# Side-chain replacements in a nanobody against a Nocardioides DUF5994 protein

The starting design was a 116-residue nanobody that lay across loops and helices of a DUF5994 family protein from Nocardioides. All structures and binding effects described here were inferred by computation, not measured.

Target sequence: MVTRDPAARLALARTVGRADVHGAWWPRGRVLEREVVGLFLAWPPEEGLICRVDYWPPDWTDAPVAVAVPGRRGPLRLGHLSARHPHRVVLRLLDGQRRLLSLVPSTAPLAVGVRRLDAIRRPPPDPHAPRRMDR

Starting nanobody: QVQLVESGGGLVQPRGSLRLSCAASGFTFDIYAISWYRQAPGKEREMVSTINIRNGYTNYSDSVKGRFTISRDNAKNTVYLHMNSLKPEDTAVYYCNAWTRDERPWGQGTQVTVSS

Structure prediction before any mutation:
Amino acid sequence: MVTRDPAARLALARTVGRADVHGAWWPRGRVLEREVVGLFLAWPPEEGLICRVDYWPPDWTDAPVAVAVPGRRGPLRLGHLSARHPHRVVLRLLDGQRRLLSLVPSTAPLAVGVRRLDAIRRPPPDPHAPRRMDR
Amino acid sequence: QVQLVESGGGLVQPRGSLRLSCAASGFTFDIYAISWYRQAPGKEREMVSTINIRNGYTNYSDSVKGRFTISRDNAKNTVYLHMNSLKPEDTAVYYCNAWTRDERPWGQGTQVTVSS
């Protein structure tokens, strides 16, 4: 059995930058109740278990407070971010850690969406990496 | 649309084994995950096991950990539930359920009876 979406359109940073943005998410639509299941299933298990998702309501056409997800006894809980966090999603993990994702609009053109995800995946130039020697 | 058909249920003695099958058809590449649920008479339907189709990760309820194994055959669009060390409390109708972006289809169910 093969899924046609081999990855939810999710990219996580390899290193945490100064902006504390941990990743980017490019959902396929604006109905959060539907889209958050894909996010949950794409989330790497080694990153911890998502227990809550906070979103900025104007990004979405619905306002879910709980969503059923596979492999979980209880629903995934959702809450709101303030206007200070437009186009963001904050994940709370079971261990209390938080992860900030930038949101790529679902309607973004393919090239823009791919570029946004790729930018997150590329490590920034390492300030401690060896410079070209003696140059 | 996605359609699911369960098979492999039956009567088995305690400590016996069964393999259930969940065959998927239709838009099977829309499936994110397959779950097995069960419902015993007079009880609510409960999750037994789930397999994430994207990454192969599996989850089990505490009551079946170490006894049941969920697996898949991508070529056949089929998910299996391998049940070992069966107990009378495993007696239930077993259902598979697909998680897709737009819908949560269920199979018709297959009866598993573990008798003395």

Numbering runs sequentially along each chain, without an antibody scheme. The nanobody's CDR1, helped by Ile53 and framework Asn74, held the target's N-terminus. Its Ala33, Met47, Thr50 and Trp99 covered the target's Ala68–Gly71 loop, while Tyr32 and Asn52 met target Leu41. In CDR3, Arg101 and Asp102 paired with target Glu35 and Arg34, respectively.

## Mutant 1: I31V/Y32S

Nanobody Ile31 packed on target Met1, and Tyr32 on target Leu41. Shrinking both made predicted affinity decrease sharply. No reliable binding pose emerged, perhaps because both replacements removed nonpolar surface.

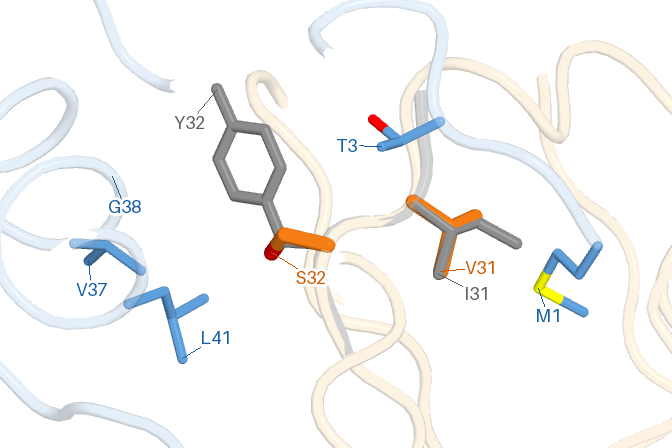
I31V/Y32S laid onto the earlier pose near target Met1 and Leu41, with old side chains gray, new ones orange and target residues blue. In every panel, a dashed line is a polar contact in that particular model; the text follows the consensus of the predictions, so the two can differ.

## Mutant 2: Y57L/W99Y

Tyr57 rested on target Pro45, and Trp99 on target Ala68, Val69 and Pro70. The mutant was predicted to bind far worse and could not be placed with confidence. Aromatic rings stack well on proline, so losing or shrinking one may have mattered.

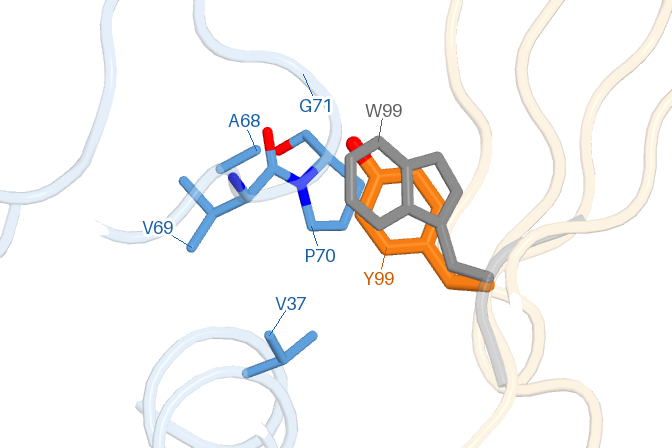
W99Y overlaid on the earlier pose beside target Ala68, Val69 and Pro70.

## Mutant 3: R54G/W99F/R101W

Arg54 touched target Ala7 and Ala42, Trp99 covered the Pro70 loop, and Arg101 lay against target Arg28 while pairing with Glu35. The calculation strongly disfavored this mutant. Its pose was uncertain, with the lost charge pair and the smaller ring at 99 both plausible causes.

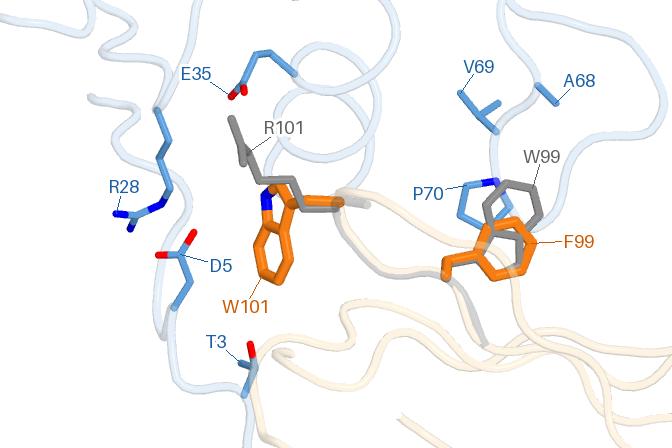
W99F and R101W on the earlier pose, with target Arg28, Glu35 and Pro70.

## Mutant 4: S35A/R54M/W99K

Ser35 only grazed target Pro70, Arg54 met target Ala7 and Ala42, and Trp99 lay on the loop. This was expected to be a much weaker binder, with no dependable pose. A flexible, charged lysine seemed a poor match for that nonpolar loop, though it was not tested alone.

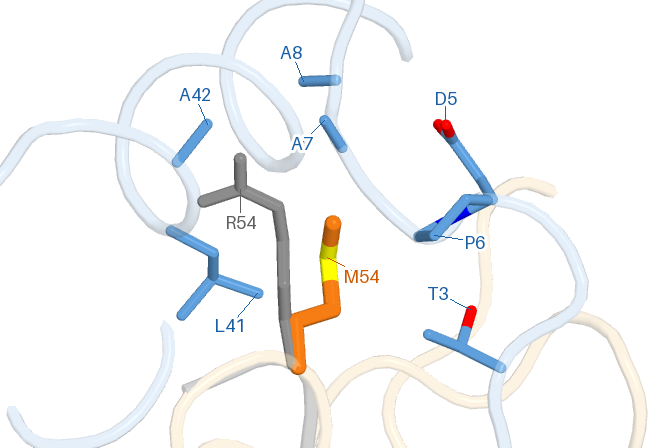
R54M superimposed on the earlier pose near target Ala7 and Ala42.

## Mutant 5: I34M/R54M/W99V

Here Ile34, which brushed target Met1, was replaced along with the same Arg54 and Trp99. The modelled interface deteriorated severely, leaving no trustworthy pose. Valine is nonpolar but may have been too small to cover the loop.

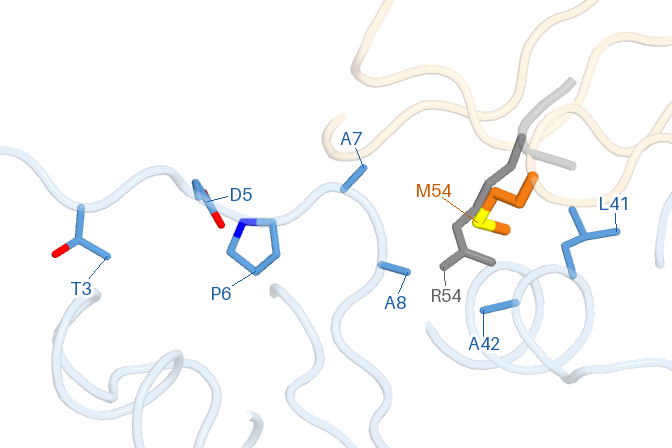
R54M among target Pro6, Ala7, Leu41 and Ala42.

## Mutant 6: F29G/D30P

Phe29 packed on target Val2 and Arg4, and its backbone hydrogen-bonded to Thr3 and Arg4. Asp30 just reached target Arg4. Predicted affinity fell steeply, and docking was uncertain. Besides removing a ring, a glycine–proline pair could have reshaped this backbone.

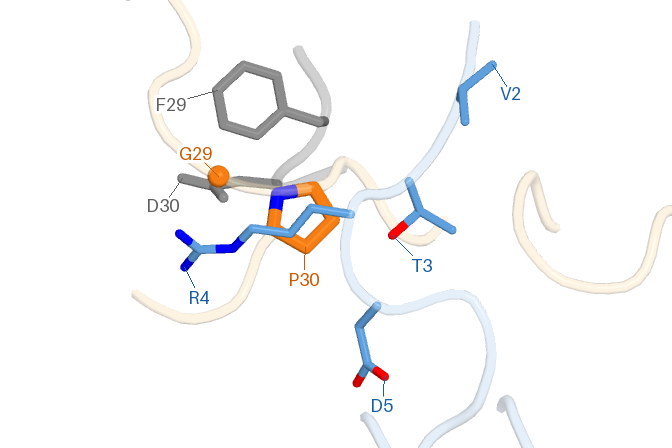
F29G/D30P laid onto the earlier pose along target Val2 to Asp5.

## Mutant 7: T50L/D102I

Thr50 sat against target Pro70 and Gly71, and Asp102 formed a salt bridge with target Arg34. The mutant was strongly disfavored by the calculation and had no clear pose. Leucine may have crowded the loop, and isoleucine could not supply the charge.

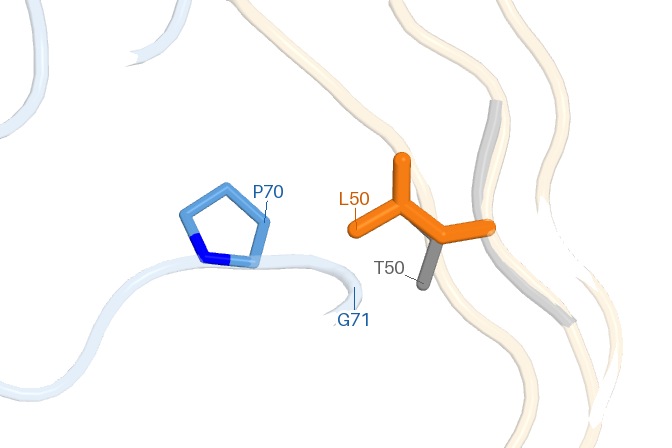
T50L overlaid on the earlier pose beside target Pro70 and Gly71.

## Mutant 8: R54G/R101Y

These replacements removed the arginine on target Ala7 and Ala42 and the one paired with target Glu35. The result was predicted to bind much worse, without a convincing pose. Trp99 was intact, so keeping it did not suffice.

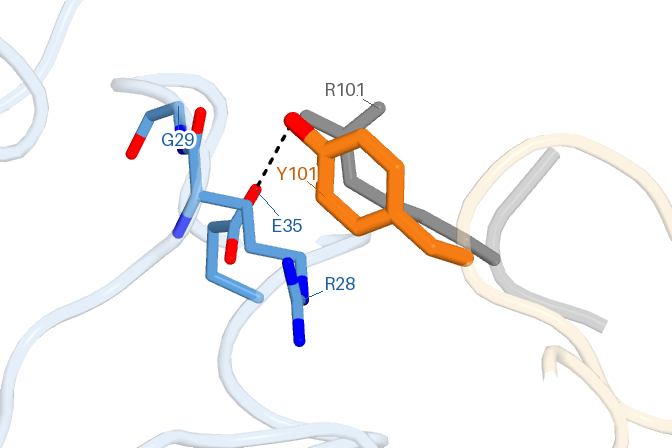
R101Y near target Arg28, Gly29 and Glu35.

## Mutant 9: F29S/R101Y/R104N

Phe29 lay on the target's N-terminus, Arg101 paired with target Glu35, and Arg104 skimmed target Ala68. Predicted affinity decreased greatly, and no pose was well supported. Weakening both ends of the interface together was a possible reason.

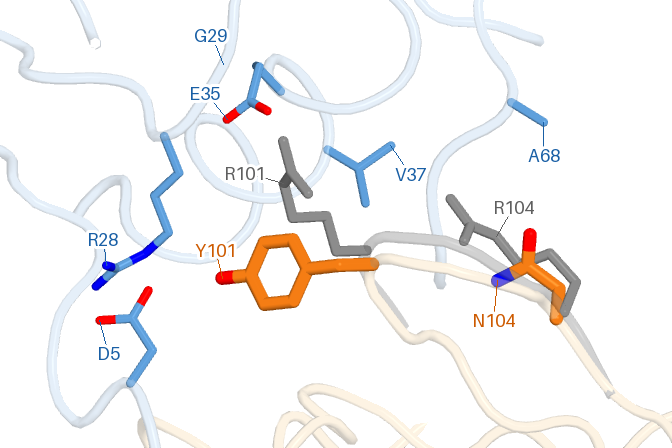
R101Y and R104N on the earlier pose, near target Arg28, Glu35 and Ala68.

## Mutant 10: S35G/R54K

Ser35 had marginal contact with target Pro70, while Arg54 packed on target Ala7 and Ala42. The mutant was expected to be a far weaker binder, with an unresolved pose. The contacts did not explain so large a loss, although glycine might have loosened the nanobody's strand at 35.

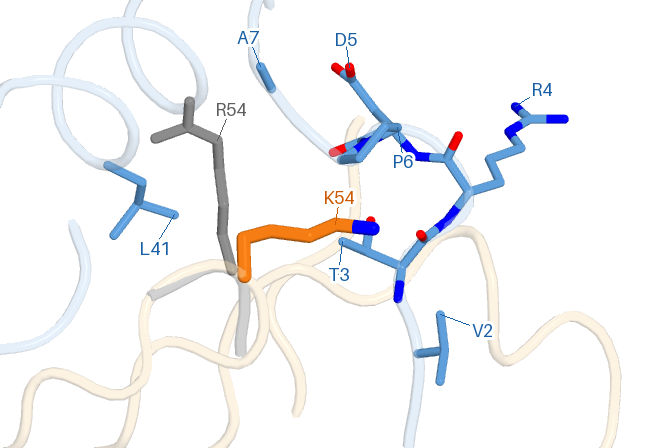
R54K superimposed on the earlier pose near target Thr3, Asp5 and Ala7.

## Mutant 11: F29G/W99F

Phe29 covered target Val2 and Arg4, and Trp99 covered target Ala68 to Pro70. The modelled interface deteriorated badly and gave no reliable pose, plausibly through lost aromatic surface at both sites. The starting nanobody remained the best design so far.

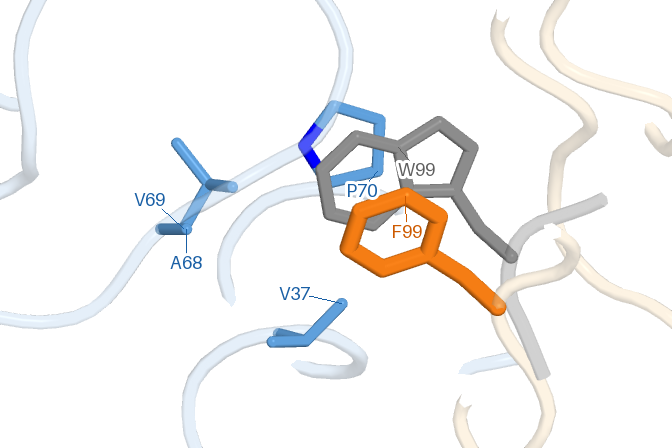
W99F beside target Val37, Ala68, Val69 and Pro70.

## Mutant 12: R54G/N55T

Arg54 lay on target Ala7 and Ala42, and Asn55 lightly touched target Leu41 and Pro45. Predicted affinity increased greatly, and this became the best design so far.

Gly54 only brushed target Thr3 and Thr55 only grazed Leu41, but nanobody Tyr32 now packed on target Ala7. Removing the long arginine may have let the surfaces settle together, though Thr55 could also have contributed. Since Gly54 was acceptable here, its partner replacements became the likelier culprits in mutants 3 and 8.

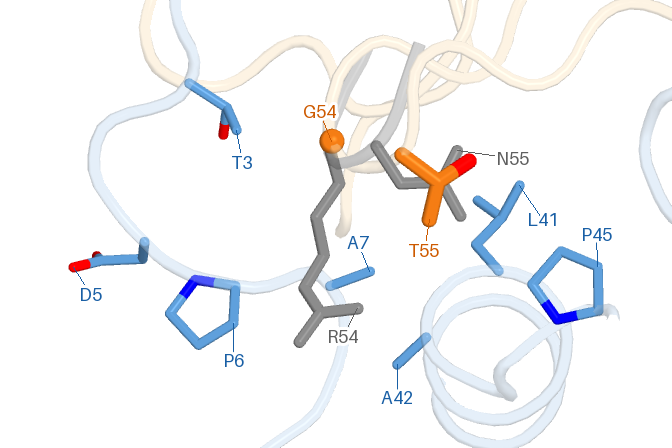
R54G/N55T near target Thr3, Ala7, Leu41 and Pro45.

## Mutant 13: F29L/N52M/R101A

In the R54G/N55T background, Phe29 met target Arg4, Asn52 hydrogen-bonded to the backbone of target Leu41, and Arg101 bonded to target Glu35 and the Arg28 backbone. The calculation heavily disfavored the mutant, whose pose was doubtful. Neither methionine nor alanine could have replaced those polar side-chain bonds.

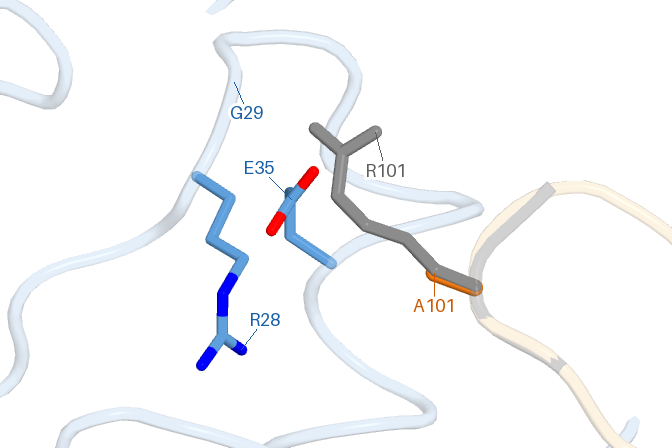
R101A laid onto the earlier pose near target Arg28 and Glu35.

## Mutant 14: I31S/W99M/D102W

Ile31 packed on target Met1, Trp99 spanned target Val37 and Ala68 to Pro70, and Asp102 now only grazed target Arg34. This mutant was predicted to bind far worse than the best design so far and lacked a credible pose. Reduced packing at 31 and 99, or added bulk at 102, could have been responsible.

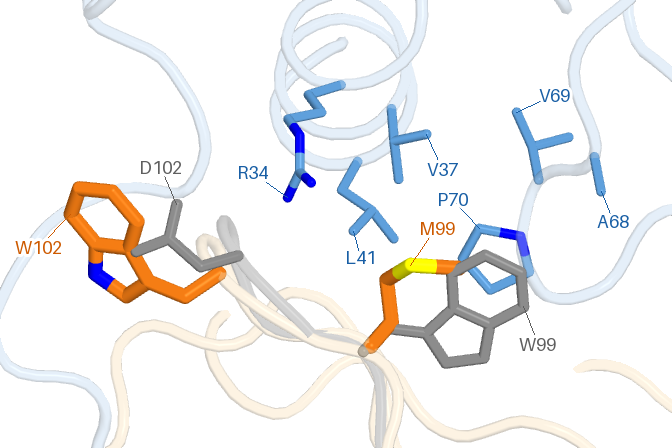
W99M and D102W overlaid on the earlier pose near target Arg34, Val37 and Pro70.

## Mutant 15: F29W/G54Q/T55N

Phe29 packed on target Arg4 and shared a backbone hydrogen bond with it, while Gly54 and Thr55 scarcely reached target Thr3 and Leu41. The modelled interface improved, making this the best design so far.

Trp29 kept the Arg4 contacts, and the restored Asn55 remained peripheral. Gln54 packed on target Thr3, Pro6 and Ala7 and hydrogen-bonded to the backbones of Asp5 and Ala7. Nanobody Asn77 gained a bond to the target's Met1 backbone, although Asn74 lost contact with target Val2 and Arg101 approached the like-charged target Arg34. Glutamine's neutral amide plausibly suited the exposed backbone, but its effect was not isolated.

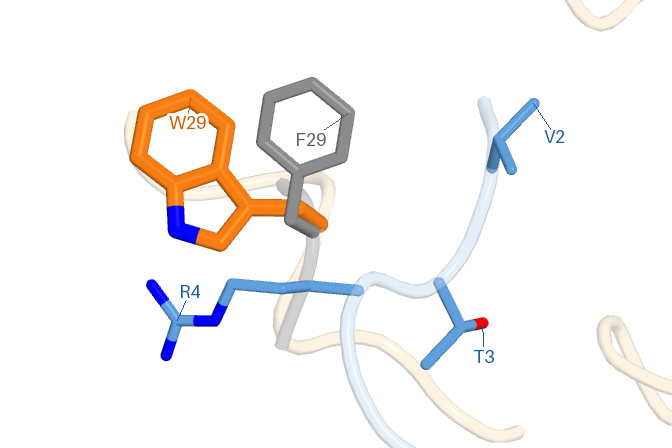
F29W beside target Val2, Thr3 and Arg4.

## Mutant 16: W29G/N55Y

Trp29 held target Arg4, and Asn55 skimmed target Leu41 and Pro45. The mutant was expected to be a much weaker binder than the best design so far.

Tyr55 packed along target Ala42 to Pro45 and hydrogen-bonded to the Ala42 backbone, but Gly29 made no lasting contact. Nanobody Asp30 lost its salt bridge to target Arg4 and shifted toward Thr3 and the like-charged Asp5, whose backbone it bonded. Gln54 lost its Thr3 packing and Asp5 bond. The disturbed N-terminal contacts probably outweighed anything tyrosine added.

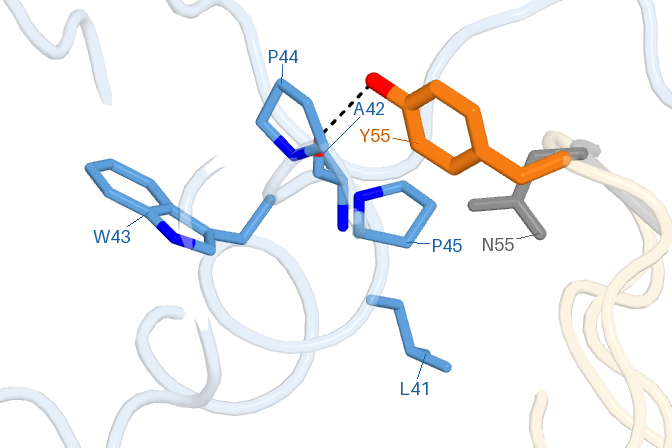
N55Y against target Leu41 to Pro45.

## The final design and what this target wants

Mutant 15 was best overall, differing from the start only by F29W/R54Q. It was predicted to bind far better than the start, with a confidently modelled interface.

Final nanobody: QVQLVESGGGLVQPRGSLRLSCAASGFTWDIYAISWYRQAPGKEREMVSTINIQNGYTNYSDSVKGRFTISRDNAKNTVYLHMNSLKPEDTAVYYCNAWTRDERPWGQGTQVTVSS

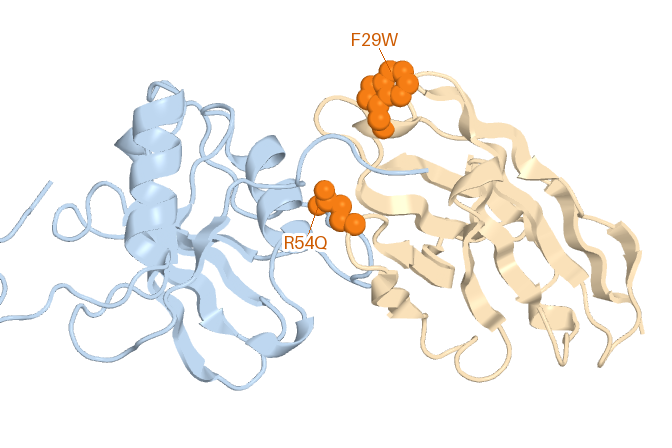
The final complex, with the target pale blue, the nanobody pale orange and side chains that differ from the start as orange spheres.

At the target's N-terminus, the predictions favored an aromatic residue at nanobody position 29 and Asp30 against target Arg4, with Ile31, Ile53, Asn74 and Asn77 around target Met1. Position 54 did best with a neutral amide reaching the target's backbone, while glycine was also acceptable. In the center, the favored designs kept Tyr32 and Asn52 on target Leu41, Tyr57 on target Pro45, and small Ala33 and Thr50 with broad Trp99 on the Pro70 loop. They also kept Arg101 facing target Glu35 and Asp102 near target Arg34.

Every mutant that shrank position 29 or replaced Trp99 or Arg101 was strongly disfavored, so the predictions argue against those changes. Because replacements always came in groups, these recurring patterns are firmer guidance than any verdict on a single residue.